Shaping a minibinder against RNA 2',3'-cyclic phosphodiesterase

The target is an RNA 2',3'-cyclic phosphodiesterase from the Bacteroidota/Chlorobiota group: MIRLFTAVQLPDHIREAIPIPDSSGIKTVSEENLHITLRYLGEIRRERVQELRNALRTVSFNPFAATAAGTGCFPNRRNPAVLWVGVEPAGQIEALFYRIEDALNPLGYGPEKRRFHPHITVARPRPRAKKAAIDFLDQYSDFSAGEFAIDEFVLYESILRREGPEYRMVEVYGGG

The starting design is a minibinder of 64 residues: EEFFMPREEQKEFFRDELAEARRELREALRRGASTEEVLLLMNDIISYQALHREYMREYRRRNR

Structure prediction before any mutation:
């Protein structure tokens, strides 16, 4: 089994600008691991990886501009299990997400039932760190970084380590 | 307003975070951590279990 997801990489200047909480009990995403999550696939049988890569190669899209802006959490402020920075405008990222879903649907990776919400995960607070998590969300609620281009997406392998996930690029897919 | 993780990400989140929280508690018990630290770590586990139940209630509600 291999853990896979699709994502958009961030340029270095955007990664460097993303606020990261620094509080006890909050596990952070390293700067190099920051990304915009697209379709999360979960655990996939290794023999199916090549068909998945072939399907993703058929995805086409036109490059577009986006901005990292605002903060939020999953599922809600009562239970801030994941802290994220938002991505605006959502429309073209959503379109890319749905094109990926369409390419994967014939392989049995049916559409996600929950609404896609563009985001950059920055931290995973332990429940005991709820106050610090909420403080971070409020402190950076008006955060905005400069515009950047989205002209490719990546298939990543995620490997769980004691110090956090390690992301390995499997393949890069260009727009254009 | 509630923003739930995608179903596959949710499954792996609870598996991974709960396992890590349990490992942390076991390590704290081995080194003889204070009662206060042990109770905080136990509360993390209880809170993840409660959040997982909330996710399952929401999932079932939307799929009825």
């Amino acid at each position: 089994m291999i853990r896979l997801f699709t994502a958009v990489q961030l340029p270095d200047h955007i990664r460097e600008a993303i606020p990261i909480p620094d509080s006890s009990g909050i596990k952070t995403v390293s700067e190099e691991n920051l990304h915009i999550t697209l379709r999360y696939l979960g655990e996939i049988r290794r023999e199916r990886v090549q068909e998945l890569r072939n399907a993703l190669r058929t995805v086409s899209f036109n490059p577009f501009a986006a901005t990292a802006a605002g903060t939020g959490c999953f599922p809600n402020r009562r239970n801030p299990a994941v802290l994220w920075v938002g991505v605006e405008p959502a429309g073209q990222i959503e379109a890319l997400f749905y094109r990926i879903e369409d390419a994967l649907n014939p392989l049995g990776y049916g559409p996600e039932k929950r609404r896609f919400h563009p985001h950059i995960t920055v931290a995973r607070p332990r429940p005991r760190a709820k106050k610090a998590a909420i403080d971070f969300l409020d402190q950076y609620s008006d955060f905005s970084a400069g515009e950047f281009a989205i002209d490719e997406f990546v298939l990543y392998e995620s490997i769980l380590r004691r110090e956090g996930p390690e992301y390995r690029m499997v393949e890069v897919y260009g727009g254009g | 307003e509630e923003f739930f993780m995608p179903r596959e990400e949710q499954k792996e989140f609870f598996r991974d975070e709960l396992a890590e929280a349990r490992r942390e508690l076991r390590e704290a018990l081995r080194r003889g951590a204070s009662t206060e630290e042990v109770l905080l770590l136990m509360n993390d586990i209880i809170s993840y279990q409660a959040l997982h139940r909330e996710y399952m209630r929401e999932y079932r509600r939307r799929n009825r």

The site spans strands and loops of the target and is rich in positive charge, including K27, R78, R114, R115, R124, R126 and R128. Among these, target Y40, F74, P75, A81, V82 and P127 offer nonpolar surface. The binder meets the site with an N-terminal loop and two helices.

Every structure and outcome here comes from computation, and none has been measured. Each round changes the reference, meaning the best design so far, and is judged against it. Target residues are marked as such, and all others belong to the binder.

Round 1. Problem: D44, in helix 2, lies against target P127 and R128, forming a salt bridge with that arginine and a hydrogen bond to its backbone. What does D44K do? Solution: Predicted affinity decreases sharply, and the starting design stays. The variant cannot be placed on the target with confidence, so its contacts are unknown. Replacing an acid with a lysine beside arginines probably turns attraction into repulsion.

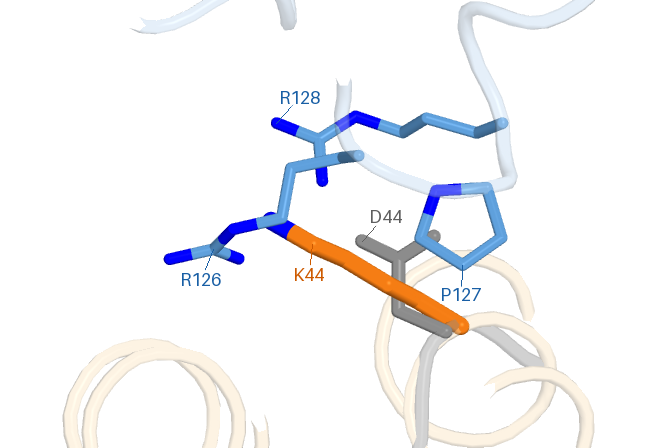
D44K overlaid on the earlier pose, with the old side chain in gray, the new one in orange, and target R126, P127 and R128 in blue. Here and below, any dashes link polar atoms that lie close in one sampled model; a bond that most other predictions lack is treated as absent in the text.

Round 2. Problem: A21, in helix 1, only grazes target R126, while D44 pairs with target R128. How do A21V and D44E fare together? Solution: They are predicted to be beneficial, and both enter the reference. V21 rests against target R126, and E44 keeps the aspartate's contacts while adding a salt bridge to that same arginine. L40 also meets target R128. Longer reach may explain the gain, though neither change is tested alone.

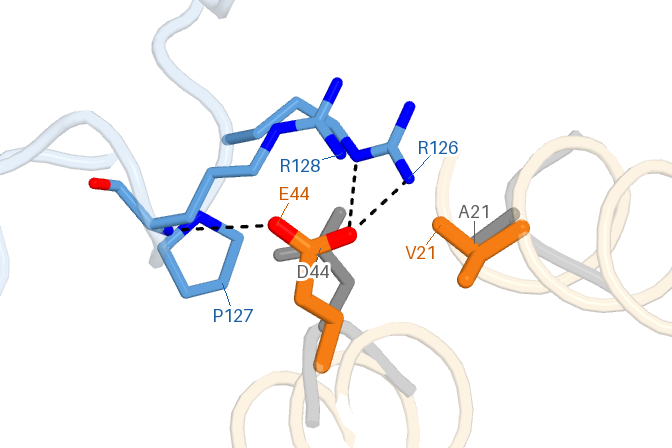
D44E and A21V beside target R126, P127 and R128.

Round 3. Problem: E44 now bridges target R126 and R128, and Y55, farther along helix 2, touches target P75. What follows from E44K with Y55W? Solution: Predicted affinity is much lower, and both are dropped. The binder shifts and K44 holds no stable contact, although W55 reaches target P75 and A81. The charge reversal is the likelier cause, given round 1, but the tryptophan may contribute.

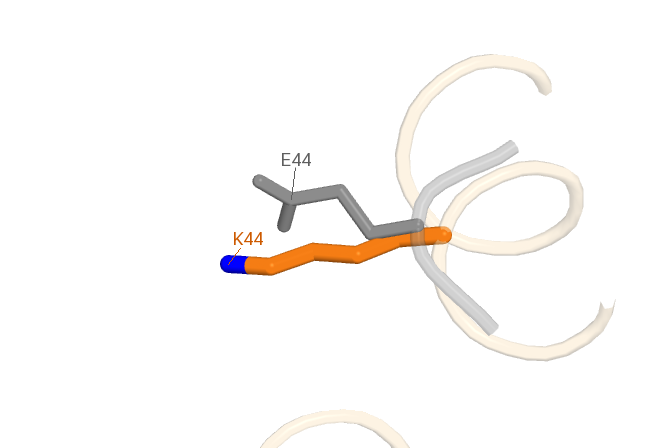
E44K, with the old binder overlaid on the new pose and no target residue near enough to draw.

Round 4. Problem: E8, in the loop, leans on target Y40, and L51, in helix 2, on target P75 and N79. What happens with E8D and L51W? Solution: The pair is predicted to be strongly deleterious and is set aside. D8 leaves the tyrosine and sits near target E112, another acid, while W51 trades target P75 for A81. Either charge repulsion or the bulky ring could be responsible.

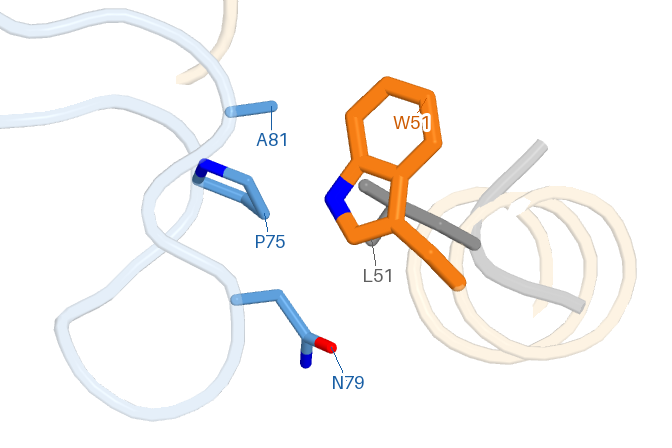
L51W with target P75, N79 and A81.

Round 5. Problem: E2, in the loop, hydrogen bonds to target N76 and pairs with target R78. E17, in helix 1, pairs with target K27. What is the effect of E2K and E17F? Solution: Predicted affinity decreases greatly, so the reference stands. K2 merely brushes target P75 and N76, and F17 lies against target K27 and R124. Both salt bridges are gone, and the new packing apparently cannot compensate.

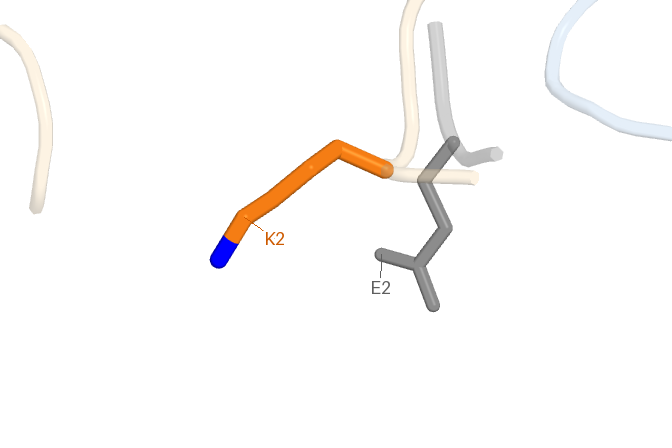
E2K, with the old binder superimposed on the new pose and no target residue within drawing range.

Round 6. Problem: Q10, in the loop, has no lasting target contact, and D16, in helix 1, forms a salt bridge with target R3. What do Q10T and D16E bring? Solution: Predicted affinity is higher, and both are carried forward. T10 still has no steady partner, but E16 reaches target R124 as well as R3. The longer acid is a plausible explanation, although an indirect effect of the threonine cannot be excluded.

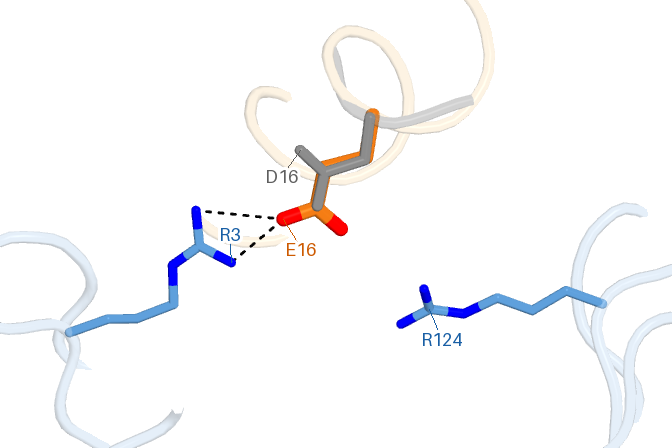
D16E with target R3 and R124.

Round 7. Problem: L41, in helix 2, makes only glancing contact with target R126. How does L41W fare? Solution: It is predicted to be strongly deleterious, and leucine stays. W41 presses against target R126, which gains a salt bridge with E20 but loses its contacts with V21 and E24. E16 also loses its bridge to target R124. The large ring seems to disturb the surrounding charge pairs.

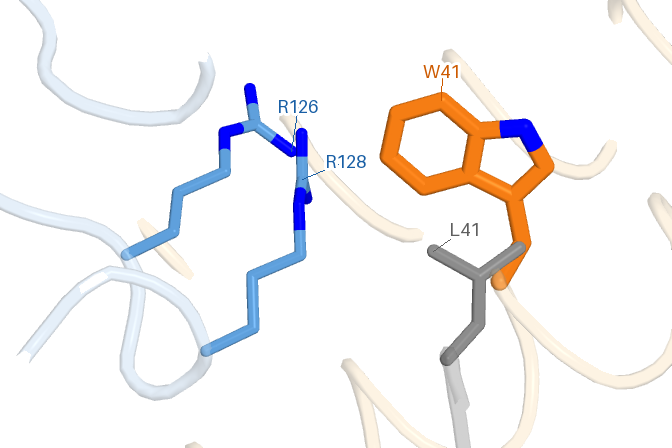
L41W beside target R126 and R128.

Round 8. Problem: E9, in the loop, rests on target Y40. What does E9Y do? Solution: Predicted affinity increases, and Y9 joins the reference. The binder settles into a different pose, with Y9 against target V82 and hydrogen bonded to target T121. E2 gains bonds to target N76 and R115, and F4 a backbone hydrogen bond with target P75, while E12 loses its bridge to target R3. A ring tipped with a hydroxyl probably suits this partly nonpolar, partly polar patch.

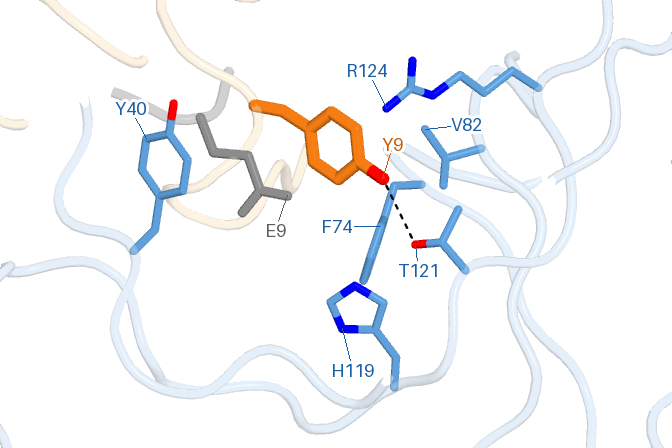
E9Y among target Y40, F74, V82, H119, T121 and R124.

Round 9. Problem: F4, in the loop, nestles against target F74, R114, R115 and H117, and S47, in helix 2, touches target P127. What comes of F4M with S47T? Solution: The pair is predicted to be neutral and is not kept. M4 retains target F74 and H117 and the backbone bond to target P75, while T47 still meets the same proline as before. Methionine may preserve the part of the packing that matters most.

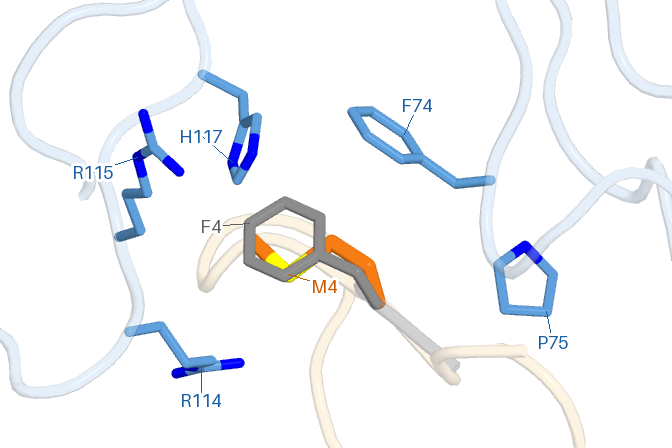
F4M with target F74, P75, R114, R115 and H117.

Round 10. Problem: V21 now only skims target R126, while E44 bridges target R126 and R128. What if V21A and E44D restore the starting residues? Solution: Predicted affinity is about the same, so V21 and E44 remain. D44 keeps its bonds to target R128, and E17 and E20 pick up salt bridges with target R126. Those acids may compensate, which would make the gain in round 2 dependent on its context.

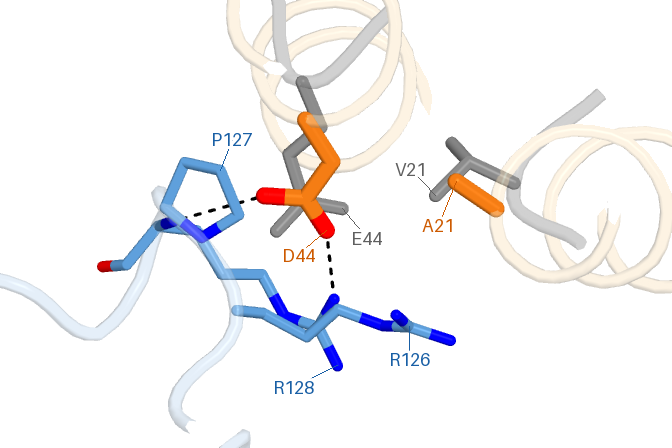
E44D and V21A beside target R126, P127 and R128.

Round 11. Problem: P6, in the loop, sits against target F74 and H119 and makes a backbone hydrogen bond to target R114. F14, in helix 1, touches target A81. How do P6E and F14G fare? Solution: Predicted affinity is far lower, and neither is kept. In an altered pose, E6 bonds to target H119 and R124, while G14 has no steady contact. Both changes remove nonpolar surface and add backbone flexibility, which may outweigh the new polar bonds.

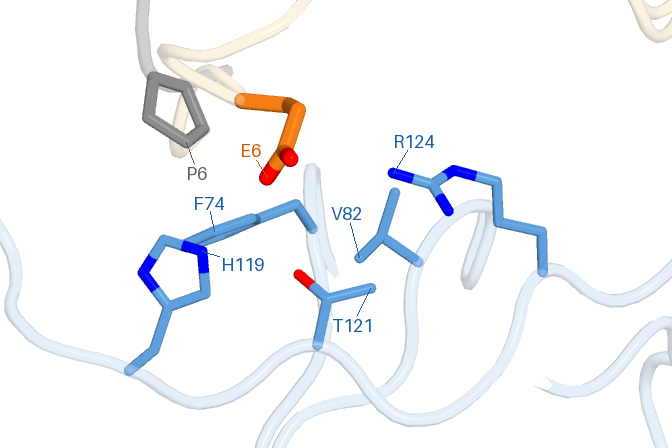
P6E among target F74, V82, H119, T121 and R124.

Round 12. Problem: E1 touches target N76 and hydrogen bonds to the backbone of target R77, and T10 now rests on target Y40. What do E1S and T10I do? Solution: They are predicted to be deleterious, and the reference holds. Neither new residue keeps a stable contact. The binder moves, losing the bonds that E2 and F4 gained in round 8, so the cost may lie in how the whole loop sits.

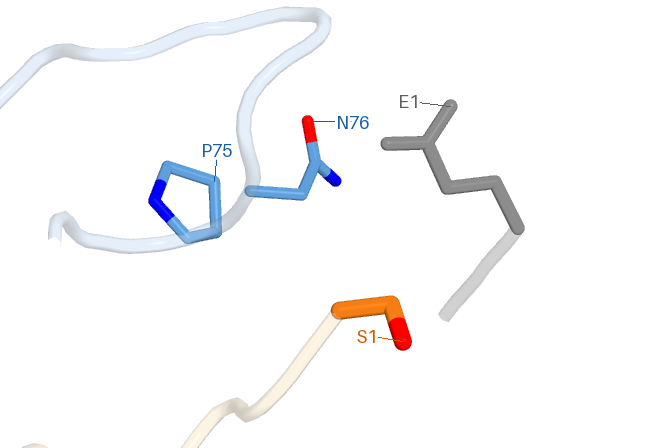
E1S near target P75 and N76, with the old binder overlaid on the new pose.

Round 13. Problem: E1 contacts target N76 and R77, and L51 lies against target N79. What is the effect of E1K with L51M? Solution: Predicted affinity is essentially unchanged, and neither is adopted. K1 only grazes target N76 and R78, while M51 keeps the leucine's contact. The hydrogen bond from E1 thus looks dispensable, which hints, without proof, that T10I mattered more in round 12.

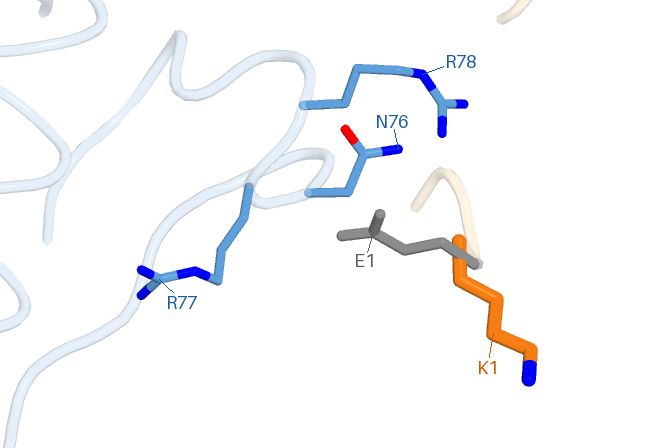
E1K with target N76, R77 and R78.

Round 14. Problem: S47 sits against target P127. What happens when S47A removes its hydroxyl? Solution: The change is predicted to be neutral, and serine stays. A47 touches the same proline. Together with the threonine in round 9, this suggests that a small side chain is enough here.

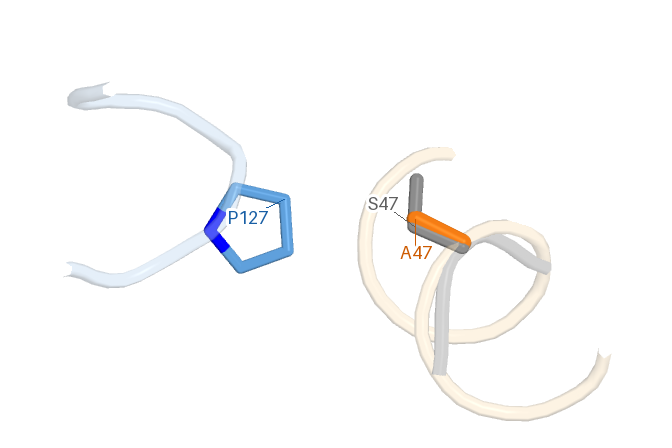
S47A beside target P127.

Round 15. Problem: In helix 2, L40 leans on target R128, and L41 lightly brushes target R126 and R128. What follows from L40F and L41Q? Solution: Predicted affinity decreases steeply, and both leucines stay. Neither replacement holds a steady contact, although V21 and Y48 now meet target R126. The leucines may support the nonpolar stems of the arginines, or the binder's own fold, but their roles cannot be separated here.

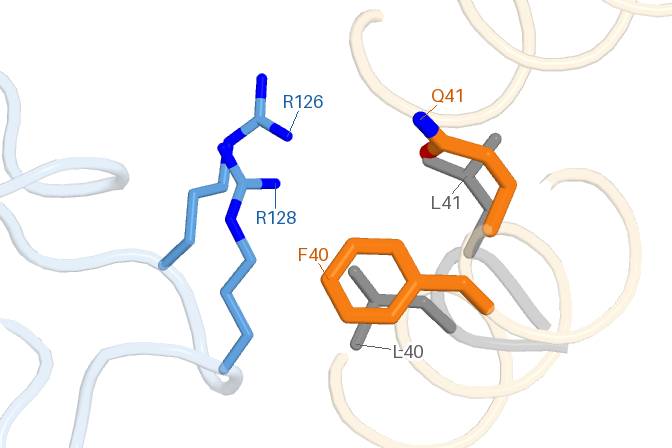
L40F and L41Q with target R126 and R128.

Round 16. Problem: Y9 contacts target V82 and T121, and E44 is bonded to target R126 and R128. How do Y9V and E44Y fare? Solution: The pair is predicted to be highly deleterious and is discarded. V9 touches target F74 and V82, and Y44 still lies along target R126, P127 and R128, but the hydrogen bonds and salt bridges of the old side chains vanish. Packing alone appears insufficient at one or both positions.

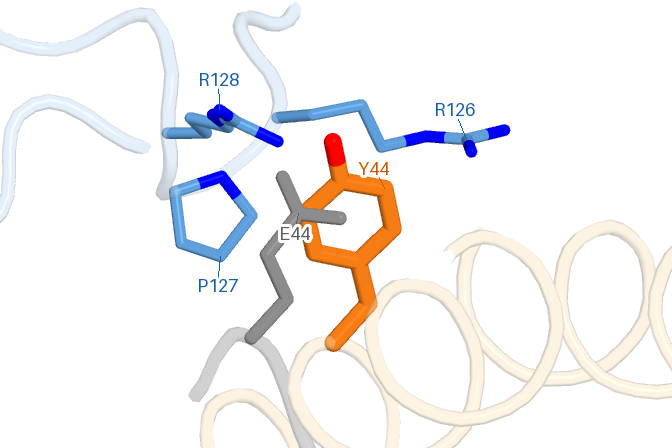
E44Y beside target R126, P127 and R128.

Round 17. Problem: F3, in the loop, rests on target P75, and Y48, in helix 2, on target P127. What do F3I and Y48H do? Solution: Predicted affinity is much lower, and the reference is retained. I3 still meets its proline, but H48 scarcely reaches its own, and E44 loses its packing and hydrogen bond with target R128. Aromatic rings often stack well on proline, so either change could weaken such a fit.

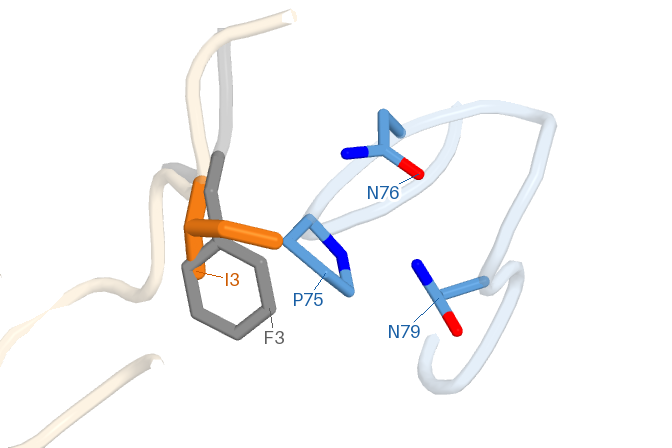
F3I with target P75, N76 and N79.

The best design overall emerges from round 8 and carries E9Y, Q10T, D16E, A21V and D44E. Its predicted affinity is much higher than that of the start, and its interface is modelled with confidence.

Its sequence is: EEFFMPREYTKEFFREELAEVRRELREALRRGASTEEVLLLMNEIISYQALHREYMREYRRRNR

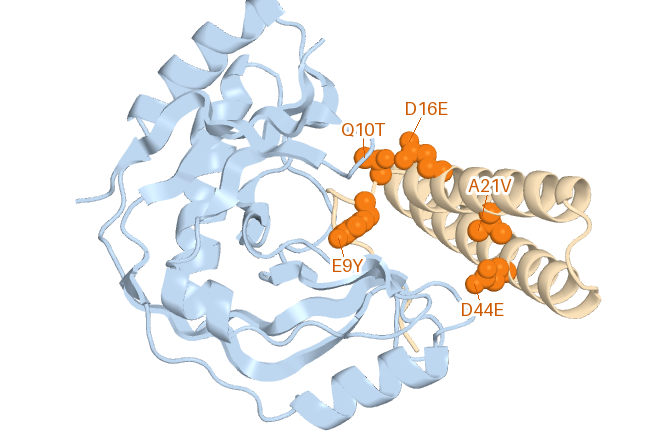
The whole final complex, with the target in pale blue, the binder in pale orange, and side chains that differ from the start as orange spheres.

What does this target want from a binder? The predictions favor acids facing its basic residues, most clearly at position 44 beside target R126 and R128. Glutamate or aspartate serves there, while every variant with lysine or tyrosine fares far worse. E17, E20 and E24 add salt bridges to target K27 and R126. The case for E16 is weaker, since it arrives with another change and its bridges are absent from the final model.

In the loop, the predictions favor tyrosine at position 9, against target V82 and T121, the only gain traced to a single change. Nonpolar residues at positions 3 to 6 cover target F74 and P75, supported by backbone hydrogen bonds. Paired changes suggest, less firmly, keeping F3, P6, E8, T10, F14, L40 and Y48. There is more latitude in lysine at position 1, methionine at 4 and 51, and small side chains at 47.

The predictions disfavor a positive charge at 44, tryptophan at 41, and removing the acids at 2 and 17 together. A new contact is no guarantee of a gain: on this surface, packing that comes at the expense of salt bridges repeatedly accompanies lower predicted affinity.